# Antibody side chains at the histidine loop of a bacterial helix-turn-helix protein

A histidine in a short loop, just beyond a lysine-rich helix, was the most distinctive feature of the site. The target was a bacterial HTH cro/C1-type domain-containing protein, and the binder was an antibody Fv.

Target sequence: MKKRDLFAEMMQGIGEMEAHREGKITLRQYEVEERPAPEVSASEIVALRKKMHMSQQVFARRFRISTGTLRKWEQAKAKPNAQAAVLIRLVEQYPDMAERLAAI

Starting binder: VH: QVQLLESGGGLVQPGGSLRLSCAASGFTEGINLESWVRQAPGKGLEWVSGIYTEIGDTYYADSVKGRFTISRDNSKNTLYLQMNSLRAEDTAVYYCAREPDDDDPLGSFAYWGQGTLVTVSS VL: QSVLTQPPSASGTPGQRVTISCSGSSSNIGFGEVSWYQQLPGTAPKLLIYKDDERPSGVPDRFSGSKSGTSASLAISGLQSEDEADYYCSAWDRSLSALVFGGGTKLTVL

In silico complex, binder last:
């Protein structure tokens, strides 16, 4: 069983919502609008990090990912998975989210 | 061939206005911090203002907030500093400076212009 | 008072190793990365060190940087007469939302 962290817990919750929308579970009383995972480009990840004035090392540490993974995303050698893309969008949309991630 | 060339310095009275320009050439595309850094005669370096290329986010030292405006014309690859309500303490050589072509420069400046002198004197 | 504190002067003889300190806080050096600049008289500053300890192309390896906590240090080994200059540290300060420079250190080569 994995240790608790905000990133992993958010990723699990997104996956459960996707399973619900794909018909594995039906909540007849509550219909949740299904939204596809956001797409996040390499340039958008770079822009976010630079607006936060973080080095790759600091950014990766604050988001609890490896620096190597972040470099691959920024070079377009890999794409964030759906859960990571949602997290990146949350941090981009809510200015205090990076500090909240560091606090937990 | 990478170059930064400042212009627009001169003598101005307190309360006056002046606009500095910095023409950039030879740089690759990317999100890079371009800044104005000033140095009063016999004094140290003071960062004044910065702008990220392409995305346009701007930042100012407290000493110039509300008086100076940084901007960039991306089609001309030229950085500007509009200086209003000038004071004697704004007298300095003004450099434009730009980050290296590195993914992770964090406000370090590998490229500098020659500087342009601004004198604010009554 | 500069946000980053440097000694106003330093000196050494040719061949010697000299260090220049830069003292900051958790909002600048303790948060991010430090850069160092050399300024020869009458010239624009030149980047010596960035990312705490990396040298841009063309900077000799006798220049080195280090950081511990909220303090940084520039070391110059094999001191040469042309190293006589002013030296500045810099870092981004999160509290001020601004880049800050140290007050500068005048290095004299005796």

All structures were modelled, and every binding outcome was predicted from them rather than measured. The prefixes H: and L: mark the binder's heavy and light chains, and unprefixed residues belong to the target. Numbering runs sequentially along each chain, not by an antibody scheme. Each variant was compared with the best design so far, called the reference.

## H:E99I + H:L106A + L:F31L

With these swaps, the complex was predicted to form less readily. H:L106 in CDR-H3 had lain along H53, M54 and S55, whereas the shorter alanine reached only H53. In CDR-L1, L:F31L traded packing on M54 for a backbone hydrogen bond to R62, while H:99 still grazed K50. The pose shifted and H:D104 lost its salt bridge with R49, suggesting that reduced loop coverage had unsettled the binder.

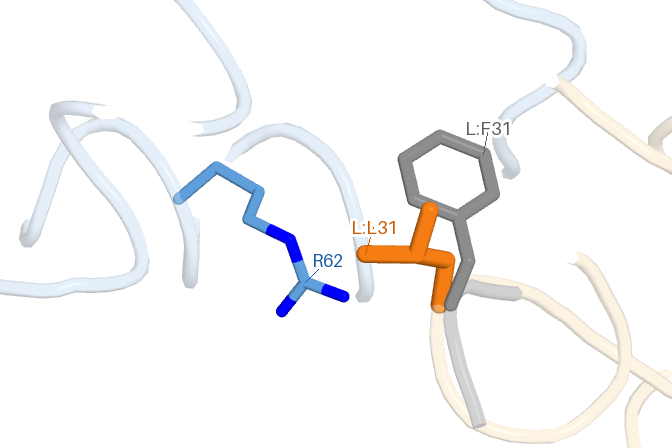
L:F31L is shown near R62, with the old binder laid onto the new pose, the old side chain gray, the new one orange and target residues blue. Each close-up shows one of several predicted models, with close polar atoms joined by dashes; only those that persist from model to model count as bonds in the text.

## H:Y52W + H:D57Q + H:Y59G + L:R94I

Once these swaps were adopted, modelled binding became far looser. The CDR-H2 tyrosines had hydrogen-bonded to H53, while H:D57 had paired with K51 and L:R94 with E99. No reliable pose emerged, so the cost of removing these polar groups could not be apportioned.

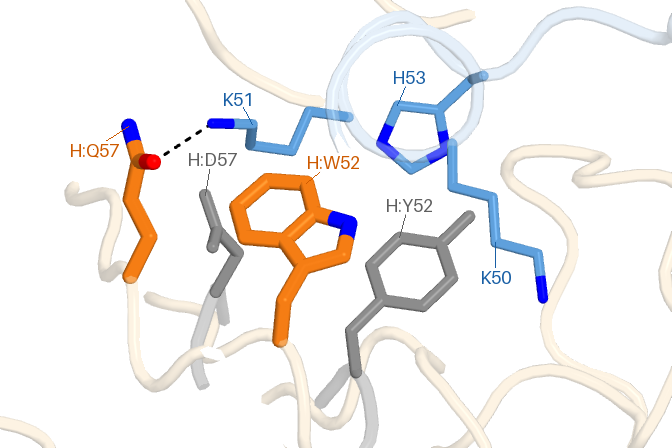
H:Y52W and H:D57Q are shown with K50, K51 and H53.

## H:I31Y + H:Y59E + H:L106T

Introducing this set lowered the predicted affinity sharply. The original residues had covered A47 and K50 (H:I31), H53 (H:Y59) and the loop from H53 to S55 (H:L106). The variant could not be placed with confidence, leaving the cause unresolved.

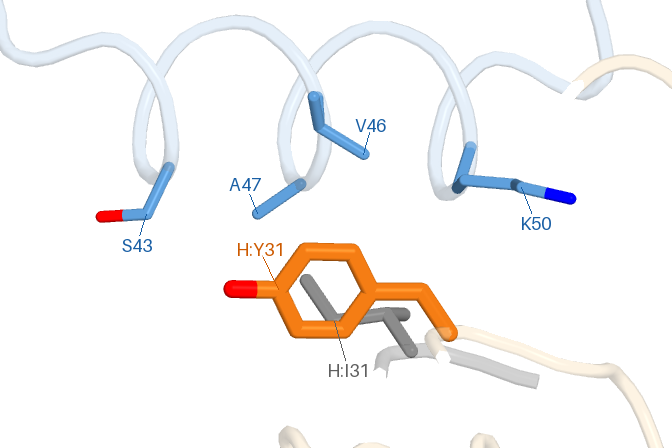
H:I31Y is shown with S43, V46, A47 and K50.

## H:I31Y + H:Y52L + H:L106T + L:E33N

Compared with the reference, this combination produced tighter predicted binding and was carried forward. H:Y31 in CDR-H1 added V46 to the helical surface that isoleucine had covered. H:L52 gave up the tyrosine's hydrogen bonds and rested on K51, which lost its salt bridge with H:D57. H:T106 touched only S55, and L:N33 preserved the hydrogen bond to that serine.

Broader nonpolar contact with the helix may have outweighed the polar losses. H:I31Y and H:L106T had also appeared in the preceding variant, so their effect evidently depended on the accompanying swaps.

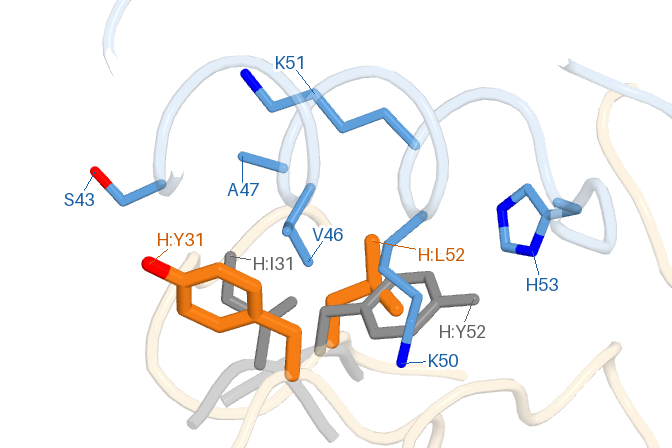
H:I31Y and H:Y52L are shown with S43, V46, A47, K50, K51 and H53.

## H:L52N + H:D104P + L:F31S + L:W92F

These swaps were expected to weaken binding greatly, and the model found no dependable pose. Proline could not reproduce the salt bridge from H:D104 to R49. The other swaps reduced nonpolar surface facing K51 (H:L52), M54 and R62 (L:F31), and H53 (L:W92). Any of these losses could have contributed.

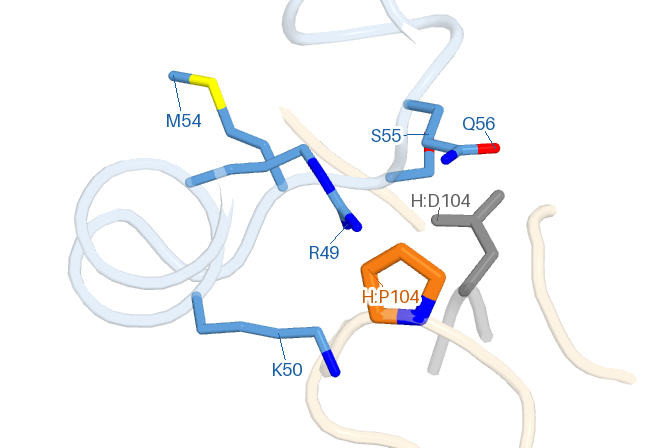
H:D104P is shown on the earlier pose with R49, K50 and M54 to Q56.

## H:Y59E + H:P105F + L:R94F

With this set, the complex was predicted to form more readily, and the variant became the reference. H:E59 maintained the tyrosine's hydrogen bond and packing with H53. H:P105F replaced packing on K50 with a backbone hydrogen bond. In CDR-L3, L:R94F surrendered the salt bridge with E99 and settled against H53 and M54. An uncharged ring plausibly suited a position that had initially held a positive charge near R62, although no swap was isolated.

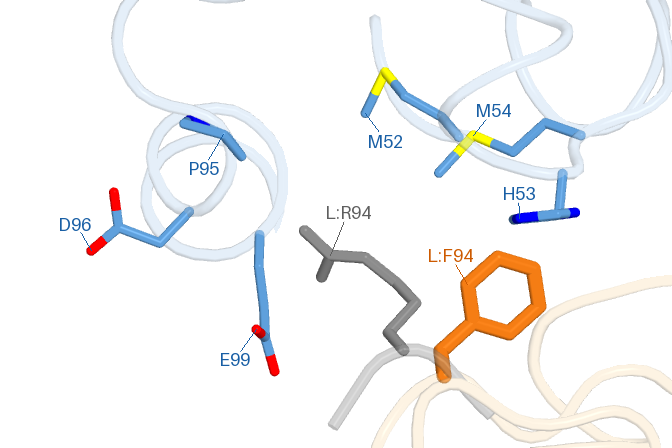
L:R94F is shown with M52 to M54, P95, D96 and E99.

## H:E99W + L:K51N + L:W92Q + L:F94L

After these swaps, the binder was predicted to hold the target far more loosely, with no trustworthy pose. H:E99 had by now formed a salt bridge with K50, which tryptophan could not supply. L:K51 in CDR-L2 had touched S55, and both replaced CDR-L3 rings had contacted H53. Losing charge pairing and aromatic cover together was a plausible cause.

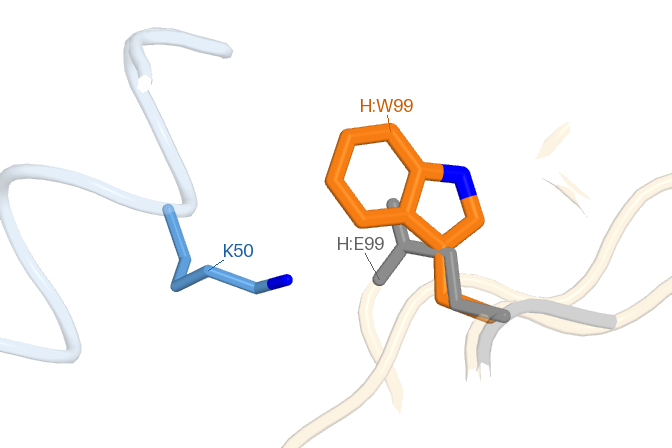
H:E99W is shown on the earlier pose beside K50.

## H:Y31R + H:D57A + L:G30S + L:G32S

Introducing these swaps greatly reduced the computed affinity. H:R31 hydrogen-bonded to the E74 backbone but no longer packed on A47 or K50, and H:A57 lost K51. L:S30 gained a backbone hydrogen bond to R62, while L:S32 only brushed the loop. The pose moved and H:L52 also left K51, suggesting that the new polar contacts did not repay the lost helix packing.

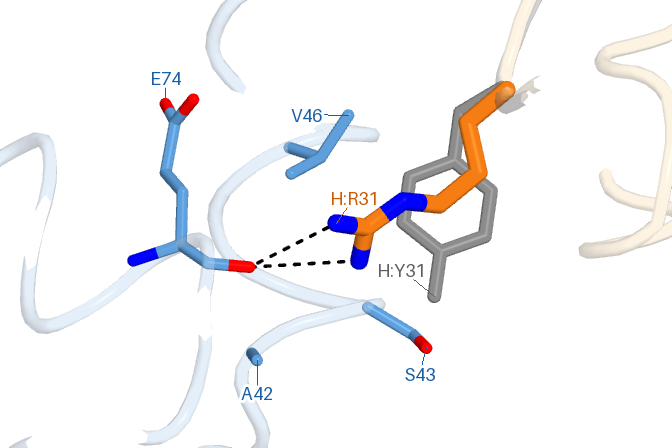
H:Y31R is shown with A42, S43, V46 and E74, with the old binder laid onto the new pose.

## H:N32Y + H:D103H + L:G32Y

Against the reference, this set gave tighter modelled binding and was retained. L:Y32 packed on H53, where glycine had only skimmed V58, and neighbouring L:F31 extended onto A98, L101 and A102. H:Y32 remained marginal at K50, and H:H103 kept the aspartate's contacts with V46 and R49. Although H:E59 and L:F94 stopped packing on H53 and H:Y31 lost its hydrogen bond to K50, the enlarged hydrophobic patch offered a likely explanation.

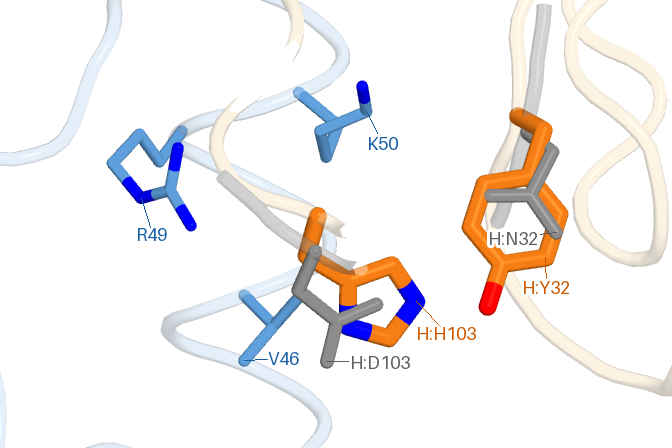
H:D103H and H:N32Y are shown with V46, R49 and K50.

## H:Y31F + H:L52S + H:H103Q + L:G30V

This combination was expected to weaken binding substantially. H:F31 kept the helix packing and added S43, while L:V30 stayed peripheral to R62. However, H:S52 lost K50 and K51, and H:Q103 lost V46. H:I55 also left K51, and H:D104 switched from R49 to R71. Thinner coverage of the helix probably contributed.

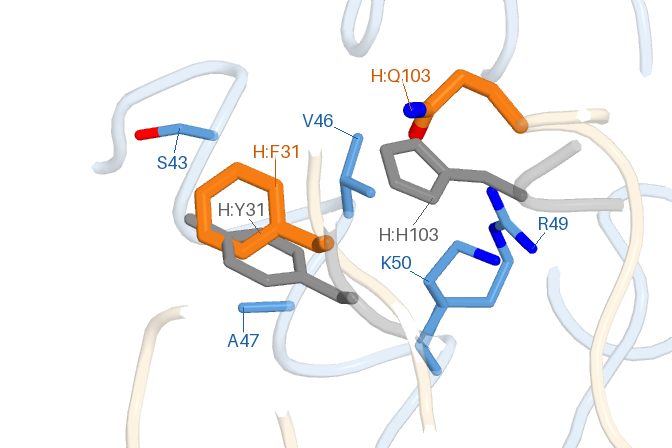
H:Y31F and H:H103Q are shown with S43, V46, A47, R49 and K50.

## H:I55L + L:N33W + L:K51E

With these swaps, the complex was predicted to form far less readily. H:I55 had packed on A47 and K51, L:N33 had hydrogen-bonded to S55, and L:K51 had lain at the edge of that serine. Tryptophan may have crowded this small polar site, but no credible pose was available to check.

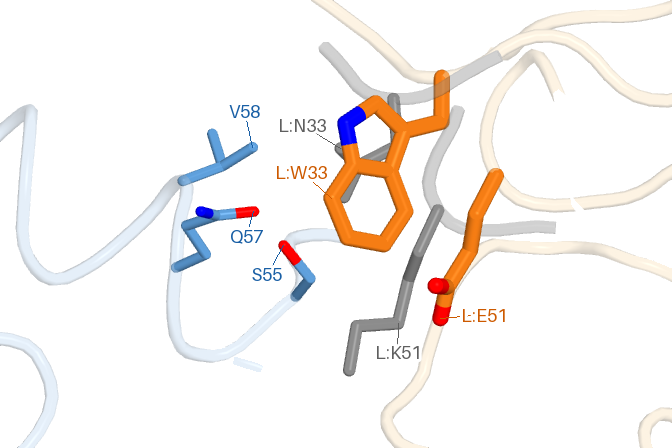
L:N33W and L:K51E are shown with S55, Q57 and V58.

## H:Y32H + L:G30P + L:Y32D

Once these swaps were made, predicted binding loosened markedly. H:H32 and L:P30 lost already faint contacts with K50 and R62, respectively. L:D32 abandoned H53 for V58 and a salt bridge with R61. Meanwhile, H:Y31 lost K50, H:D104 lost R49 and L:F31 lost M54. The new charge pair apparently did not compensate.

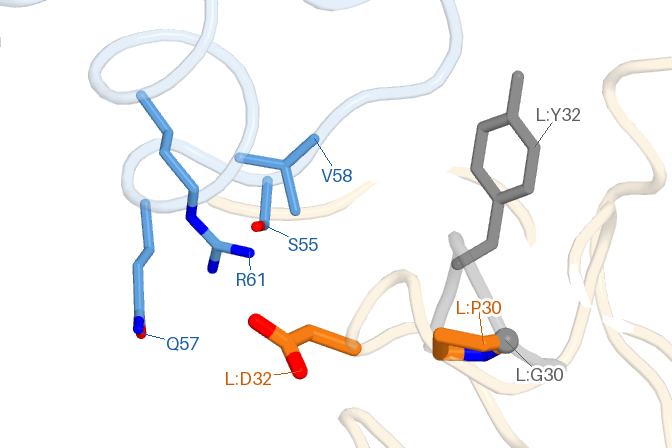
L:Y32D and L:G30P are shown with S55, Q57, V58 and R61, with the old binder laid onto the new pose.

## H:D104S + H:T106S + L:Y32K

Introducing this set cut the predicted affinity severely and left the pose uncertain. The swaps removed the carboxylate paired with R49, trimmed H:T106 where it met H53 and M54, and replaced the ring on H53 with lysine. A more positive binder may have been a poor match for this basic surface.

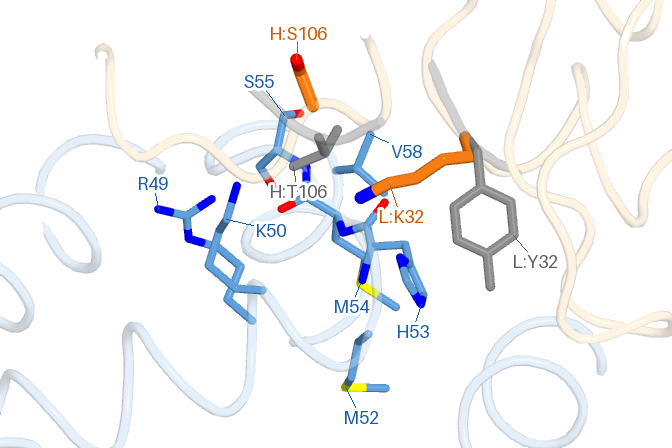
L:Y32K and H:T106S are shown on the earlier pose with R49, K50, M52 to S55 and V58.

## H:Y31I + H:H103D + L:F31G + L:N33Y

Relative to the reference, these swaps produced far looser computed binding. H:I31 preserved the helix packing, while H:D103 lost V46 and L:Y33 exchanged the S55 hydrogen bond for packing. L:F31G removed contact with M54, R62, A98, L101 and A102, and L:F94 withdrew from A98 and E99. Uncovering this patch was probably the largest cost.

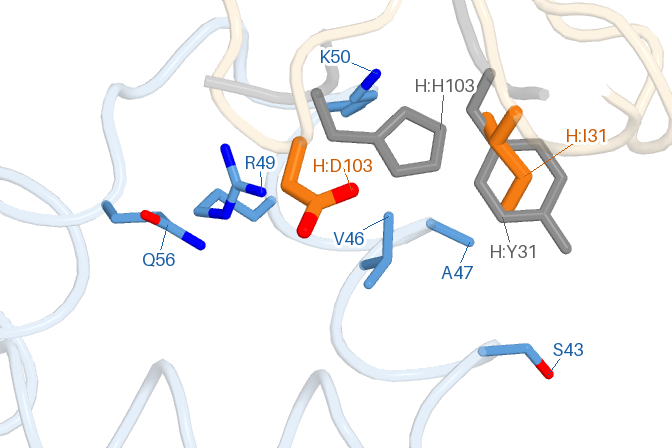
H:Y31I and H:H103D are shown with S43, V46, A47, R49, K50 and Q56.

## H:I55L + H:F105K + L:F94Y

These swaps were expected to leave binding about unchanged, and the reference stood. H:L55 still covered A47 and K51, and L:Y94 still covered A98, E99 and A102, consistent with conservative replacements. H:K105 lost the backbone hydrogen bond to K50, but H:T106 gained a hydrogen bond to that lysine. The salt bridge from H:D104 to R49 disappeared without an evident net penalty.

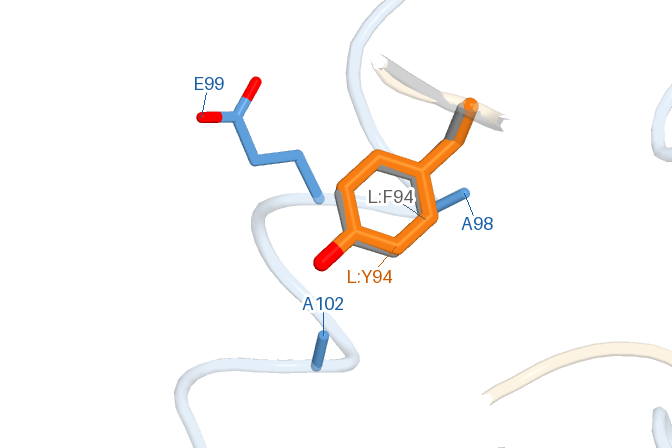
L:F94Y is shown with A98, E99 and A102.

## H:L52K + H:F105I + L:Y32R

With this combination, the complex was predicted to form much less readily, and no convincing pose remained. Positive charges replaced H:L52 against K50 and K51, and L:Y32 against H53, making repulsion a reasonable inference. H:F105 had bonded to K50 through its backbone, so the contacts said little about isoleucine there.

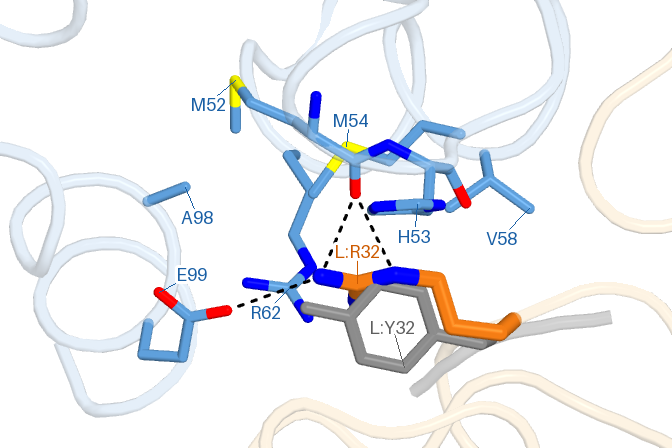
L:Y32R is shown with M52 to M54, V58, R62, A98 and E99.

## What the predictions favored

The best design combined H:I31Y + H:Y52L + H:L106T + L:E33N, then H:Y59E + H:P105F + L:R94F, then H:N32Y + H:D103H + L:G32Y. It had a confidently modelled interface and was predicted to bind far better than the start.

Final binder: VH: QVQLLESGGGLVQPGGSLRLSCAASGFTEGYYLESWVRQAPGKGLEWVSGILTEIGDTEYADSVKGRFTISRDNSKNTLYLQMNSLRAEDTAVYYCAREPDDHDFTGSFAYWGQGTLVTVSS VL: QSVLTQPPSASGTPGQRVTISCSGSSSNIGFYNVSWYQQLPGTAPKLLIYKDDERPSGVPDRFSGSKSGTSASLAISGLQSEDEADYYCSAWDFSLSALVFGGGTKLTVL

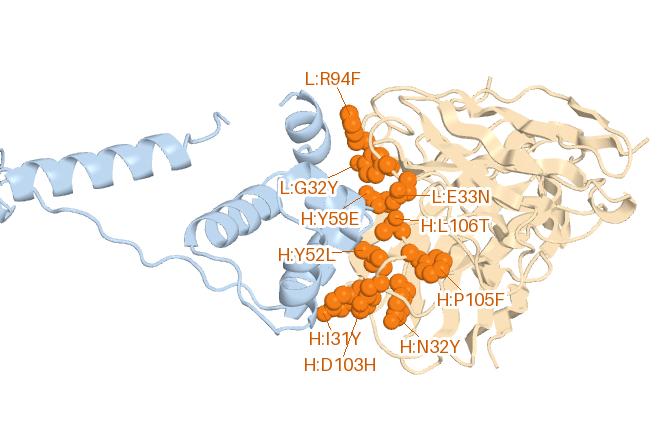
The final complex is shown with the target pale blue, the binder pale orange and side chains differing from the start as orange spheres.

Because swaps came in groups, preferences at single positions remained inferences. Along the helix from V46 to K51, the predictions favored substantial nonpolar surfaces: tyrosine at H:31, leucine at H:52, and isoleucine or leucine at H:55. Acidic H:E99 and H:D104 complemented K50 and R49, although the R49 salt bridge was not indispensable.

Around H53, they favored aromatic L:Y32 and L:W92, compact H:T106 and a hydrogen-bond partner at H:59, with asparagine at L:33 for S55. The patch spanning M54 and A98 to A102 was best served by phenylalanine at L:31 and phenylalanine or tyrosine at L:94.

The predictions argued against shrinking L:F31, placing a charge at L:32, putting bulky rings at L:33, or using small polar or positive residues at H:52. New polar contacts at the margins were generally a poor exchange for packing on the helix and the histidine loop.